The surface this binder covers is made of a helix with exposed hydrophobic side chains, the loop and strand that follow it, and a few neighbouring residues, some of them charged. It belongs to a predicted transcriptional regulator from Methylobacterium, and the binder is a helical miniprotein of 74 residues. All structures here are computed, as are the outcomes judged from their interfaces; nothing is measured.

Target sequence: MRTVTIGVSGIAEVQSRLSAAFHGEPQGAFISFASVELLWTVMTPQRWELLRALVGRDPLPLTALADVLGRDSDSVRADIDALRKAGIIESGSHDRISFPFDSVHVDFTMGRAA

Starting binder: MSEKARRIFKRFLESYGFESADEFLEALEKLGVNAERLKEAGLGQEAALLENEEDAEKYVEFLRKEYEKLKKKQ

Backbone model:
Amino acid sequence: MRTVTIGVSGIAEVQSRLSAAFHGEPQGAFISFASVELLWTVMTPQRWELLRALVGRDPLPLTALADVLGRDSDSVRADIDALRKAGIIESGSHDRISFPFDSVHVDFTMGRAA
Amino acid sequence: MSEKARRIFKRFLESYGFESADEFLEALEKLGVNAERLKEAGLGQEAALLENEEDAEKYVEFLRKEYEKLKKKQ
Repeated sequence: MRTVTIGVSGIAEVQSRLSAAFHGEPQGAFISFASVELLWTVMTPQRWELLRALVGRDPLPLTALADVLGRDSDSVRADIDALRKAGIIESGSHDRISFPFDSVHVDFTMGRAA
Repeated sequence: MSEKARRIFKRFLESYGFESADEFLEALEKLGVNAERLKEAGLGQEAALLENEEDAEKYVEFLRKEYEKLKKKQ
């Protein structure tokens, strides 16, 4: 069972995780955003539903994903492009969409604004 | 993400002849580092992590130091 944590991390926390990973220490899987504002900007309700449809599945073509979601393919493609740009999902061979996790844990703390 | 922050990371990659973070990860794996763990820990997510020039400069400086350390060990 592979869980990814989606949340908010400052640059120092990201560097700490990477430093440990460079030295061979397992860190788990993280998709980190620099701020809560960026997280909510990128992860719209429709994009959360898209990720949910990918969880626990083998990579699948965009057309199959659109059918599962009941959405227009062009609309799904726009969300896929946004999620790829943010480093959340990947495209494999033959335009298959990959999100290789069995569950998503969402965790962040809001602190004082800078 | 600021345009300048994005350019800073891109220039870092170009300085070593890489076209993408994935190419950088491949180079790191050839030097004995577990690229999968680095990617899972966040390497390659710069669009989500880098909102300003200061953070971008700190990030590439960190990566440059780690990469150079590994190259010297070879």

Each trial edits the parent, meaning the best design so far.

What happens with L38W in the binder's third helix and E66W in its fourth?

Prediction: The pair is far inferior by the score. In the parent, binder L38 lies against target A21 and F22, and binder E66 also meets F22. With the tryptophans, the binder cannot be placed reliably, so there are no new contacts to read. Two large rings may crowd target F22, but neither can be blamed alone.

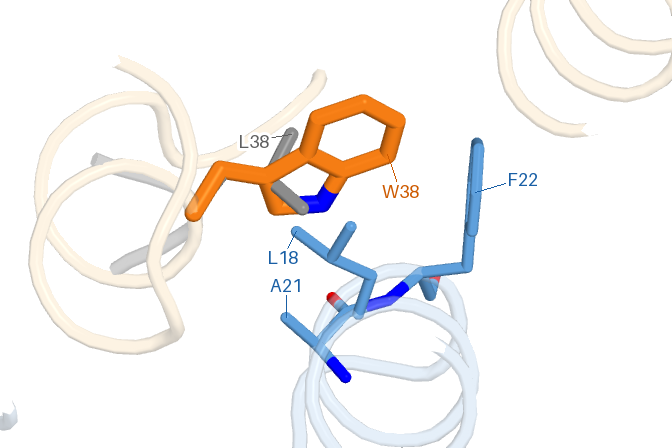
Binder edit L38W, with the old side chain in gray, the new one in orange, and target L18, A21 and F22 in blue. These views use one predicted model apiece and draw its polar contacts as dashes; the discussion ignores those that don't recur across predictions.

How does the binder fare with L28F in its second helix and Q45I in the loop after its third?

Prediction: The modelled interaction gets much weaker. Binder F28 rests on target F22 as the leucine did, while binder L70 loses its contact there. Binder Q45 only grazes target F30, I31, S32, A86 and G87, whereas I45 settles against I31 and G87. Crowding near target F22 or the loss of a polar group beside the strand could be responsible.

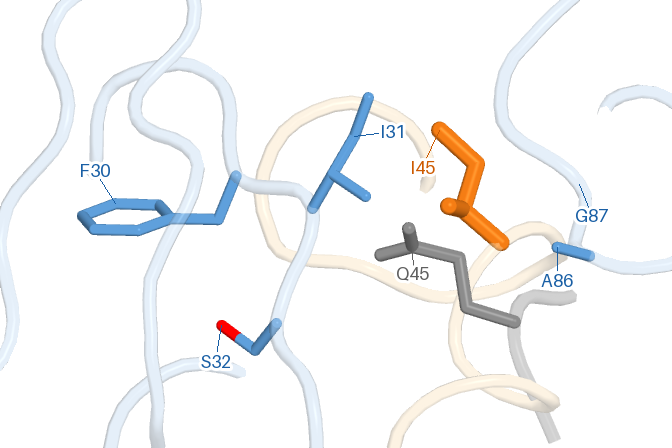
Binder edit Q45I beside target F30, I31, S32, A86 and G87.

What does A47G, in the same binder loop, do?

Prediction: The design is about level with the parent in silico and is not kept. Binder A47 brushes target L38, K85 and A86, and glycine still brushes the first two, suggesting that the methyl group adds little. Binder R37 loses its hydrogen bond to the backbone of target G24, and binder K39 its salt bridge to target E90, at no evident net cost.

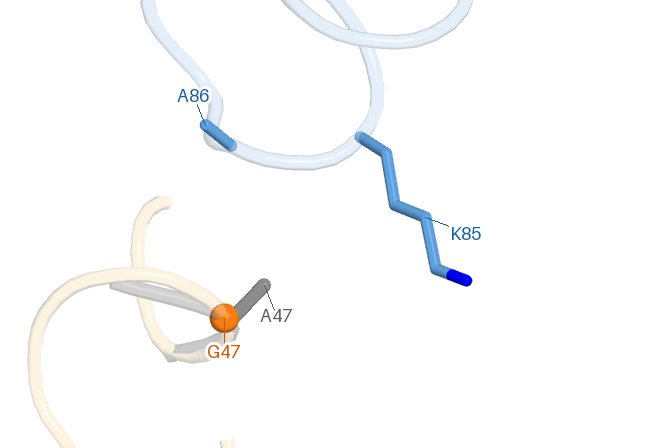
Binder edit A47G near target K85 and A86.

Further along that loop, what is the effect of E51Y?

Prediction: The modelled interaction is essentially unchanged. Binder E51 touches target A34 and L38 and hydrogen-bonds to target S35, while tyrosine keeps only the contact with target L38. The ring's hydrophobic surface may make up for the lost bond. The parent stays.

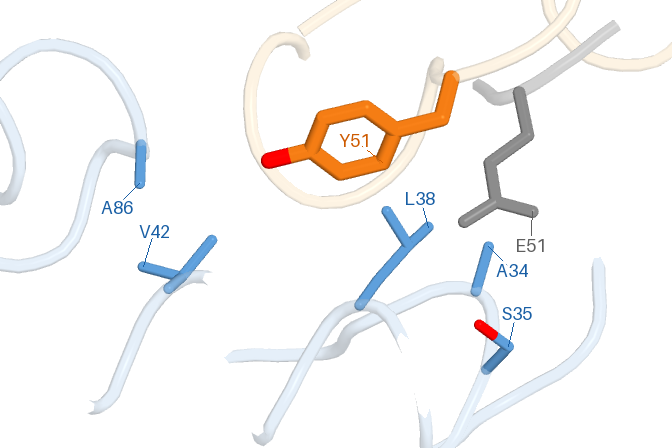
Binder edit E51Y with target A34, S35, L38, V42 and A86.

What follows from L70I in the binder's fourth helix?

Prediction: By the score, it is neither superior nor inferior, and leucine remains. Both isomers contact target F22, so this spot seems indifferent to where the hydrophobic side chain branches.

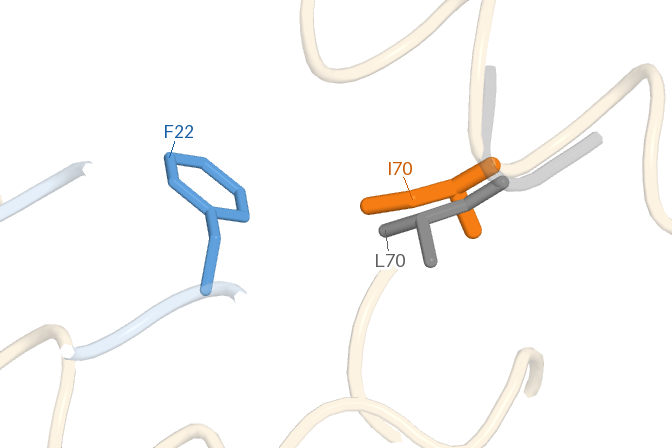
Binder edit L70I next to target F22.

What if L38M, in the third helix, is combined with the loop edit A47G?

Prediction: The predicted stability of the complex stays about the same, and neither edit is kept. Binder M38 covers target A21 and F22 just as leucine does, and binder G47 again gives up a faint contact with target A86. Methionine is flexible and close to leucine in size, which probably lets it fill the same space.

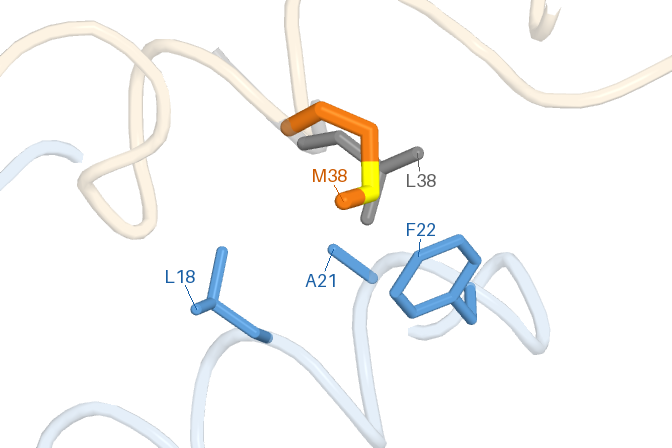
Binder edit L38M facing target L18, A21 and F22.

How does A48Y, in the binder's loop, compare with the parent?

Prediction: The two perform alike in silico, so alanine stays. Binder A48 sits against target F33 and shares a backbone hydrogen bond with target A34. Tyrosine preserves both and also reaches target V42 and A86. However, hydrogen bonds from binder E51 to target S35 and from binder K58 to target Q15 disappear, which may cancel the benefit of the added packing.

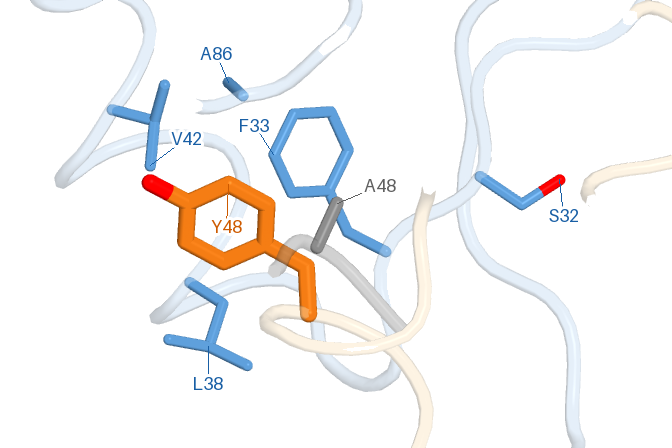
Binder edit A48Y among target S32, F33, L38, V42 and A86.

Where does R37K, in the third helix, leave the design?

Prediction: It roughly ties with the parent by the score and is set aside. Binder R37 hydrogen-bonds to the backbone of target G24 and leans on target P26, whereas lysine only skims target A21. A new backbone hydrogen bond from binder A41 to target R17 may compensate, or the arginine's contacts may simply matter little.

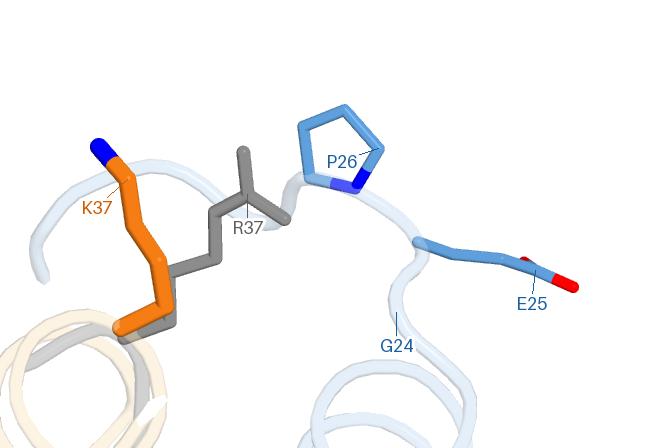
Binder edit R37K by target G24, E25 and P26.

What comes of F62L in the fourth helix?

Prediction: This edit is predicted to stabilize the complex, and the design becomes the parent. Binder F62 spans target Q15, L18, S19 and F22, while leucine meets only Q15 and L18. Nearby, binder K58 gains contact with target I11, and binder Y59 with target V14. A smaller side chain that is still hydrophobic plausibly lets the two helices fit together better along their length.

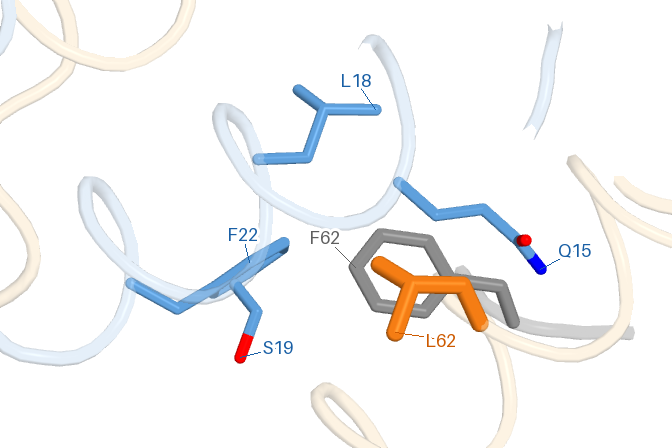
Binder edit F62L against target Q15, L18, S19 and F22.

With L62 in place, how do R37Y and E40V in the binder's third helix perform?

Prediction: They underperform by a wide margin in silico. Binder Y37 spreads over target A21, G24, E25 and P26 but lacks arginine's hydrogen bond. Binder V40 keeps the contact with target A29 and the backbone bond to target F30, and adds target Q27, but cannot form the glutamate's salt bridge to target R2.

Binder E36 pairs with that arginine instead, while binder Q45, E51 and Y59 lose their links to target S32, L38 and I11, respectively. Trading polar bonds for packing seems costly here, though the two edits cannot be separated.

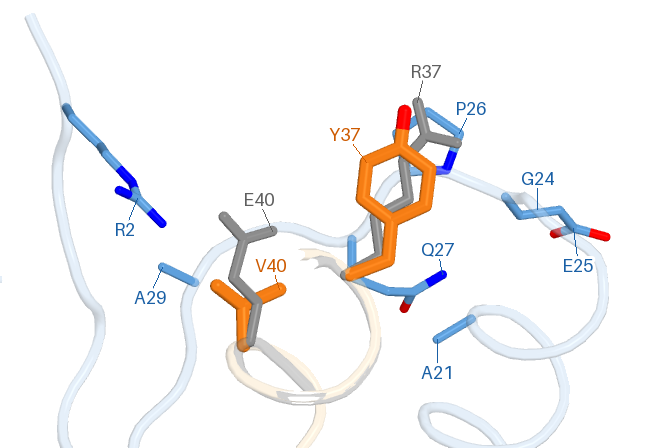
Binder edits R37Y and E40V with target R2, A21, G24, E25, P26, Q27 and A29.

What results from D22E in the second helix together with E40D in the third?

Prediction: The modelled interaction gets stronger, and both edits join F62L in the parent. Binder position 22 has no consistent contact with the target in either form. Binder D40 retains the glutamate's salt bridge to target R2, contact with A29 and backbone bond to F30. The shorter acid might hold that arrangement more snugly, but the contacts do not explain the gain or show which edit produces it.

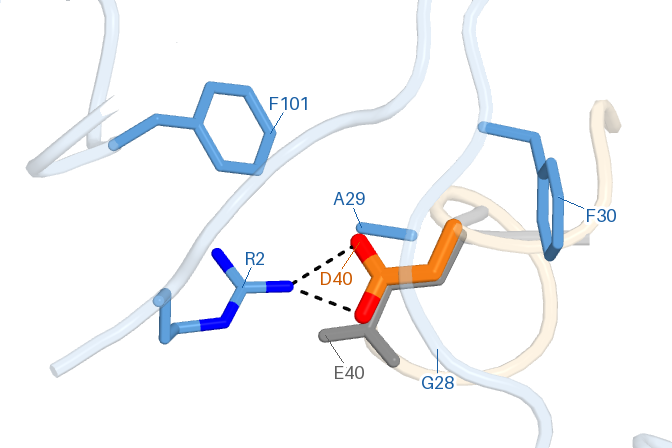
Binder edit E40D near target R2, G28, A29, F30 and F101.

How does the complex respond to D55F in the binder's fourth helix?

Prediction: The result is inferior by the score. Binder D55 contacts target I11, and phenylalanine contacts both G10 and I11. Meanwhile, binder Y59 loses target I11, and binder Q45 loses target G87. A ring is a natural partner for isoleucine, but here it may displace a neighbour that already fills that role.

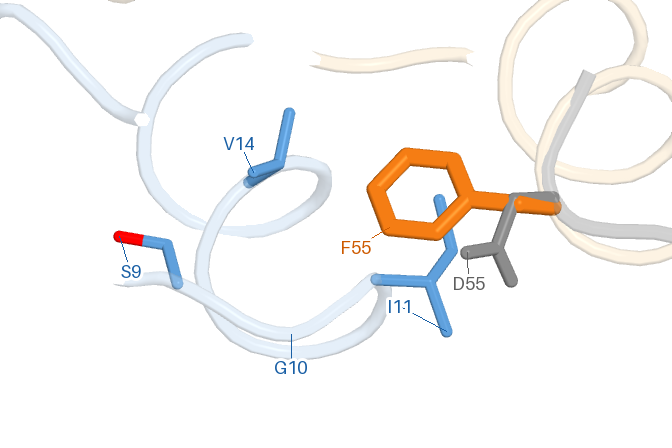
Binder edit D55F alongside target S9, G10, I11 and V14.

What about V33R, in the loop between the binder's second and third helices?

Prediction: It is expected to destabilize the complex greatly. Binder V33 belongs to the mostly hydrophobic group around target F22, and with arginine no trustworthy arrangement of the two proteins emerges. A long, charged side chain probably suits this spot poorly, since burying it beside the ring would strip water from its charge.

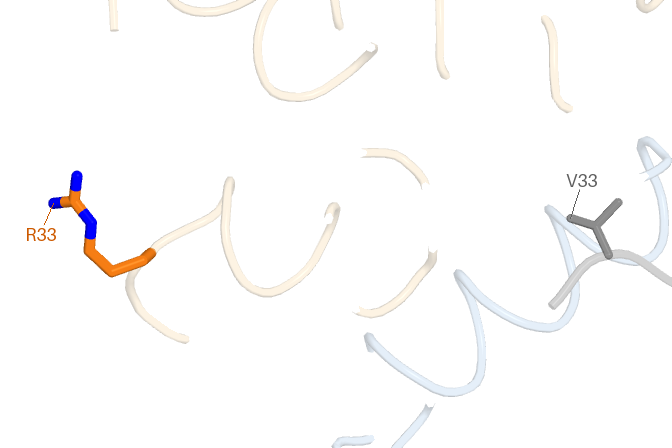
Binder edit V33R, with the old binder laid onto the new pose and no target residue near enough to be drawn.

What do K39R in the third helix and E66S in the fourth do together?

Prediction: In silico, the design falls far below the parent. Before the edits, binder K39 forms a salt bridge with target E90, and binder E66 lies along target F22. Afterwards, the binder's placement is too uncertain to assign contacts. Arginine keeps the charge but changes its geometry, and serine may be too short to cover the ring, so either could contribute.

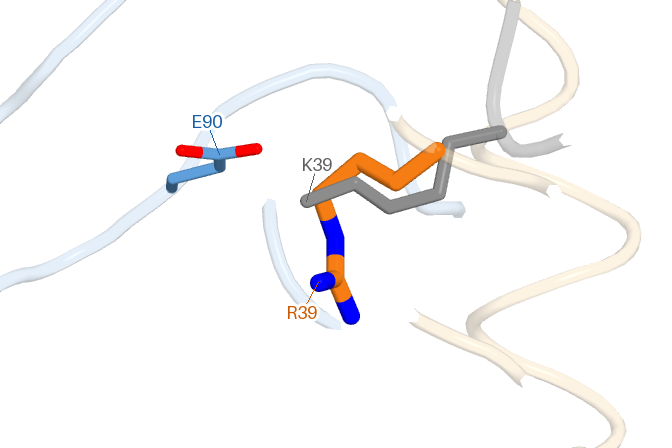
Binder edit K39R and target E90.

How does D40I in the third helix fare when paired with L63Y in the fourth?

Prediction: The modelled interaction becomes far weaker. Binder I40 still touches target A29 but loses the salt bridge to R2 and the backbone bond to F30. Binder Y63 keeps leucine's contact with target F22 and adds L18. Binder A41 parts from target R17 and L18, and binder Q45 loses its hydrogen bond to the backbone of target F30. As with E40V, removing the acid is a plausible cause, but the bulkier tyrosine could also be pushing binder A41 away.

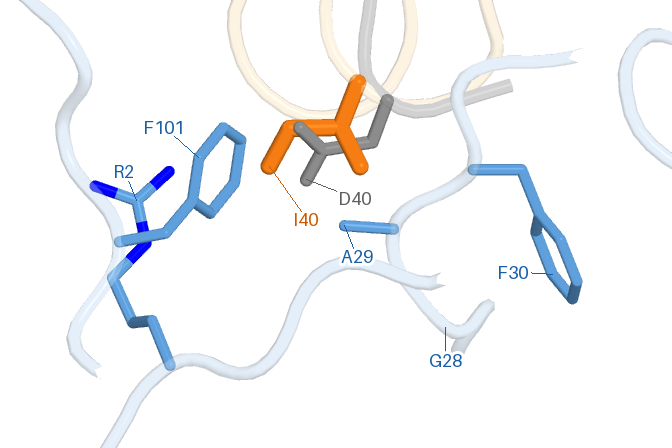
Binder edit D40I near target R2, G28, A29, F30 and F101.

What is the outcome of L50V in the binder's loop with L62K in its fourth helix?

Prediction: The pair underperforms the parent in silico. Binder position 50 remains marginal, with valine grazing target A34 as well as I11. Binder K62 keeps target Q15 but exchanges L18 for S19. New contacts from binder Q45 to target I31 and from binder L63 to target L18 do not make up the difference. Lysine may turn toward polar neighbours at the expense of hydrophobic packing, although its effect is not isolated.

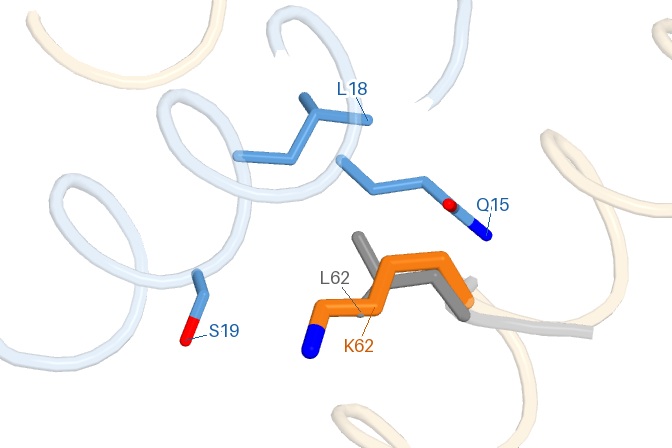
Binder edit L62K against target Q15, L18 and S19.

The best design overall carries D22E, E40D and F62L. It is far superior to the starting binder by the score, and its interface is predicted with confidence.

Final binder: MSEKARRIFKRFLESYGFESAEEFLEALEKLGVNAERLKDAGLGQEAALLENEEDAEKYVELLRKEYEKLKKKQ

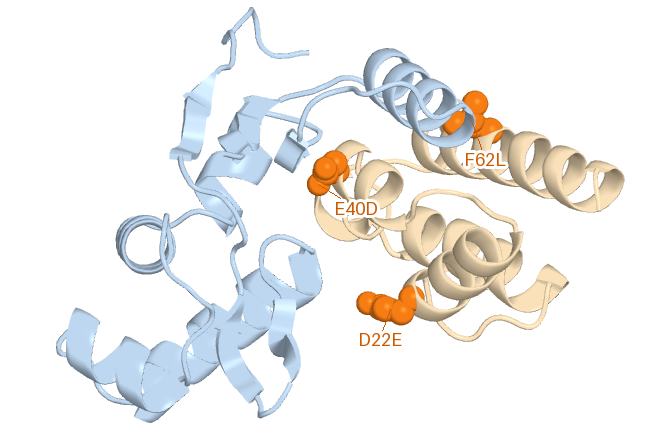
The whole final complex, with the target in pale blue, the binder in pale orange and the side chains that differ from the start as orange spheres.

The predictions favor a binder that covers the target's exposed helix with hydrophobic side chains of moderate size. Binder L28, V33, L38, L63 and L70, together with E66, surround target F22, while binder Y59 and L62 extend the cover over target I11, V14, Q15 and L18. Leucine is preferred to phenylalanine at binder position 62, and methionine at 38 and isoleucine at 70 are tolerated.

Along the target's strands, the favored design is more polar. An acid at binder position 40 pairs with target R2, binder K39 pairs with target E90, and binder D40, Q45 and A48 hydrogen-bond to the target backbone between F30 and A34. Binder positions 37, 47, 48 and 51 accept some change without predicted gain.

The predictions argue against arginine at binder position 33 and phenylalanine at 55. Less certainly, because the evidence comes from paired edits, they also discourage new aromatic rings around target F22, hydrophobic replacements at binder positions 40 and 45, and lysine at 62. Extra contacts at one position are no guarantee of a stronger modelled interaction, especially when neighbours lose theirs.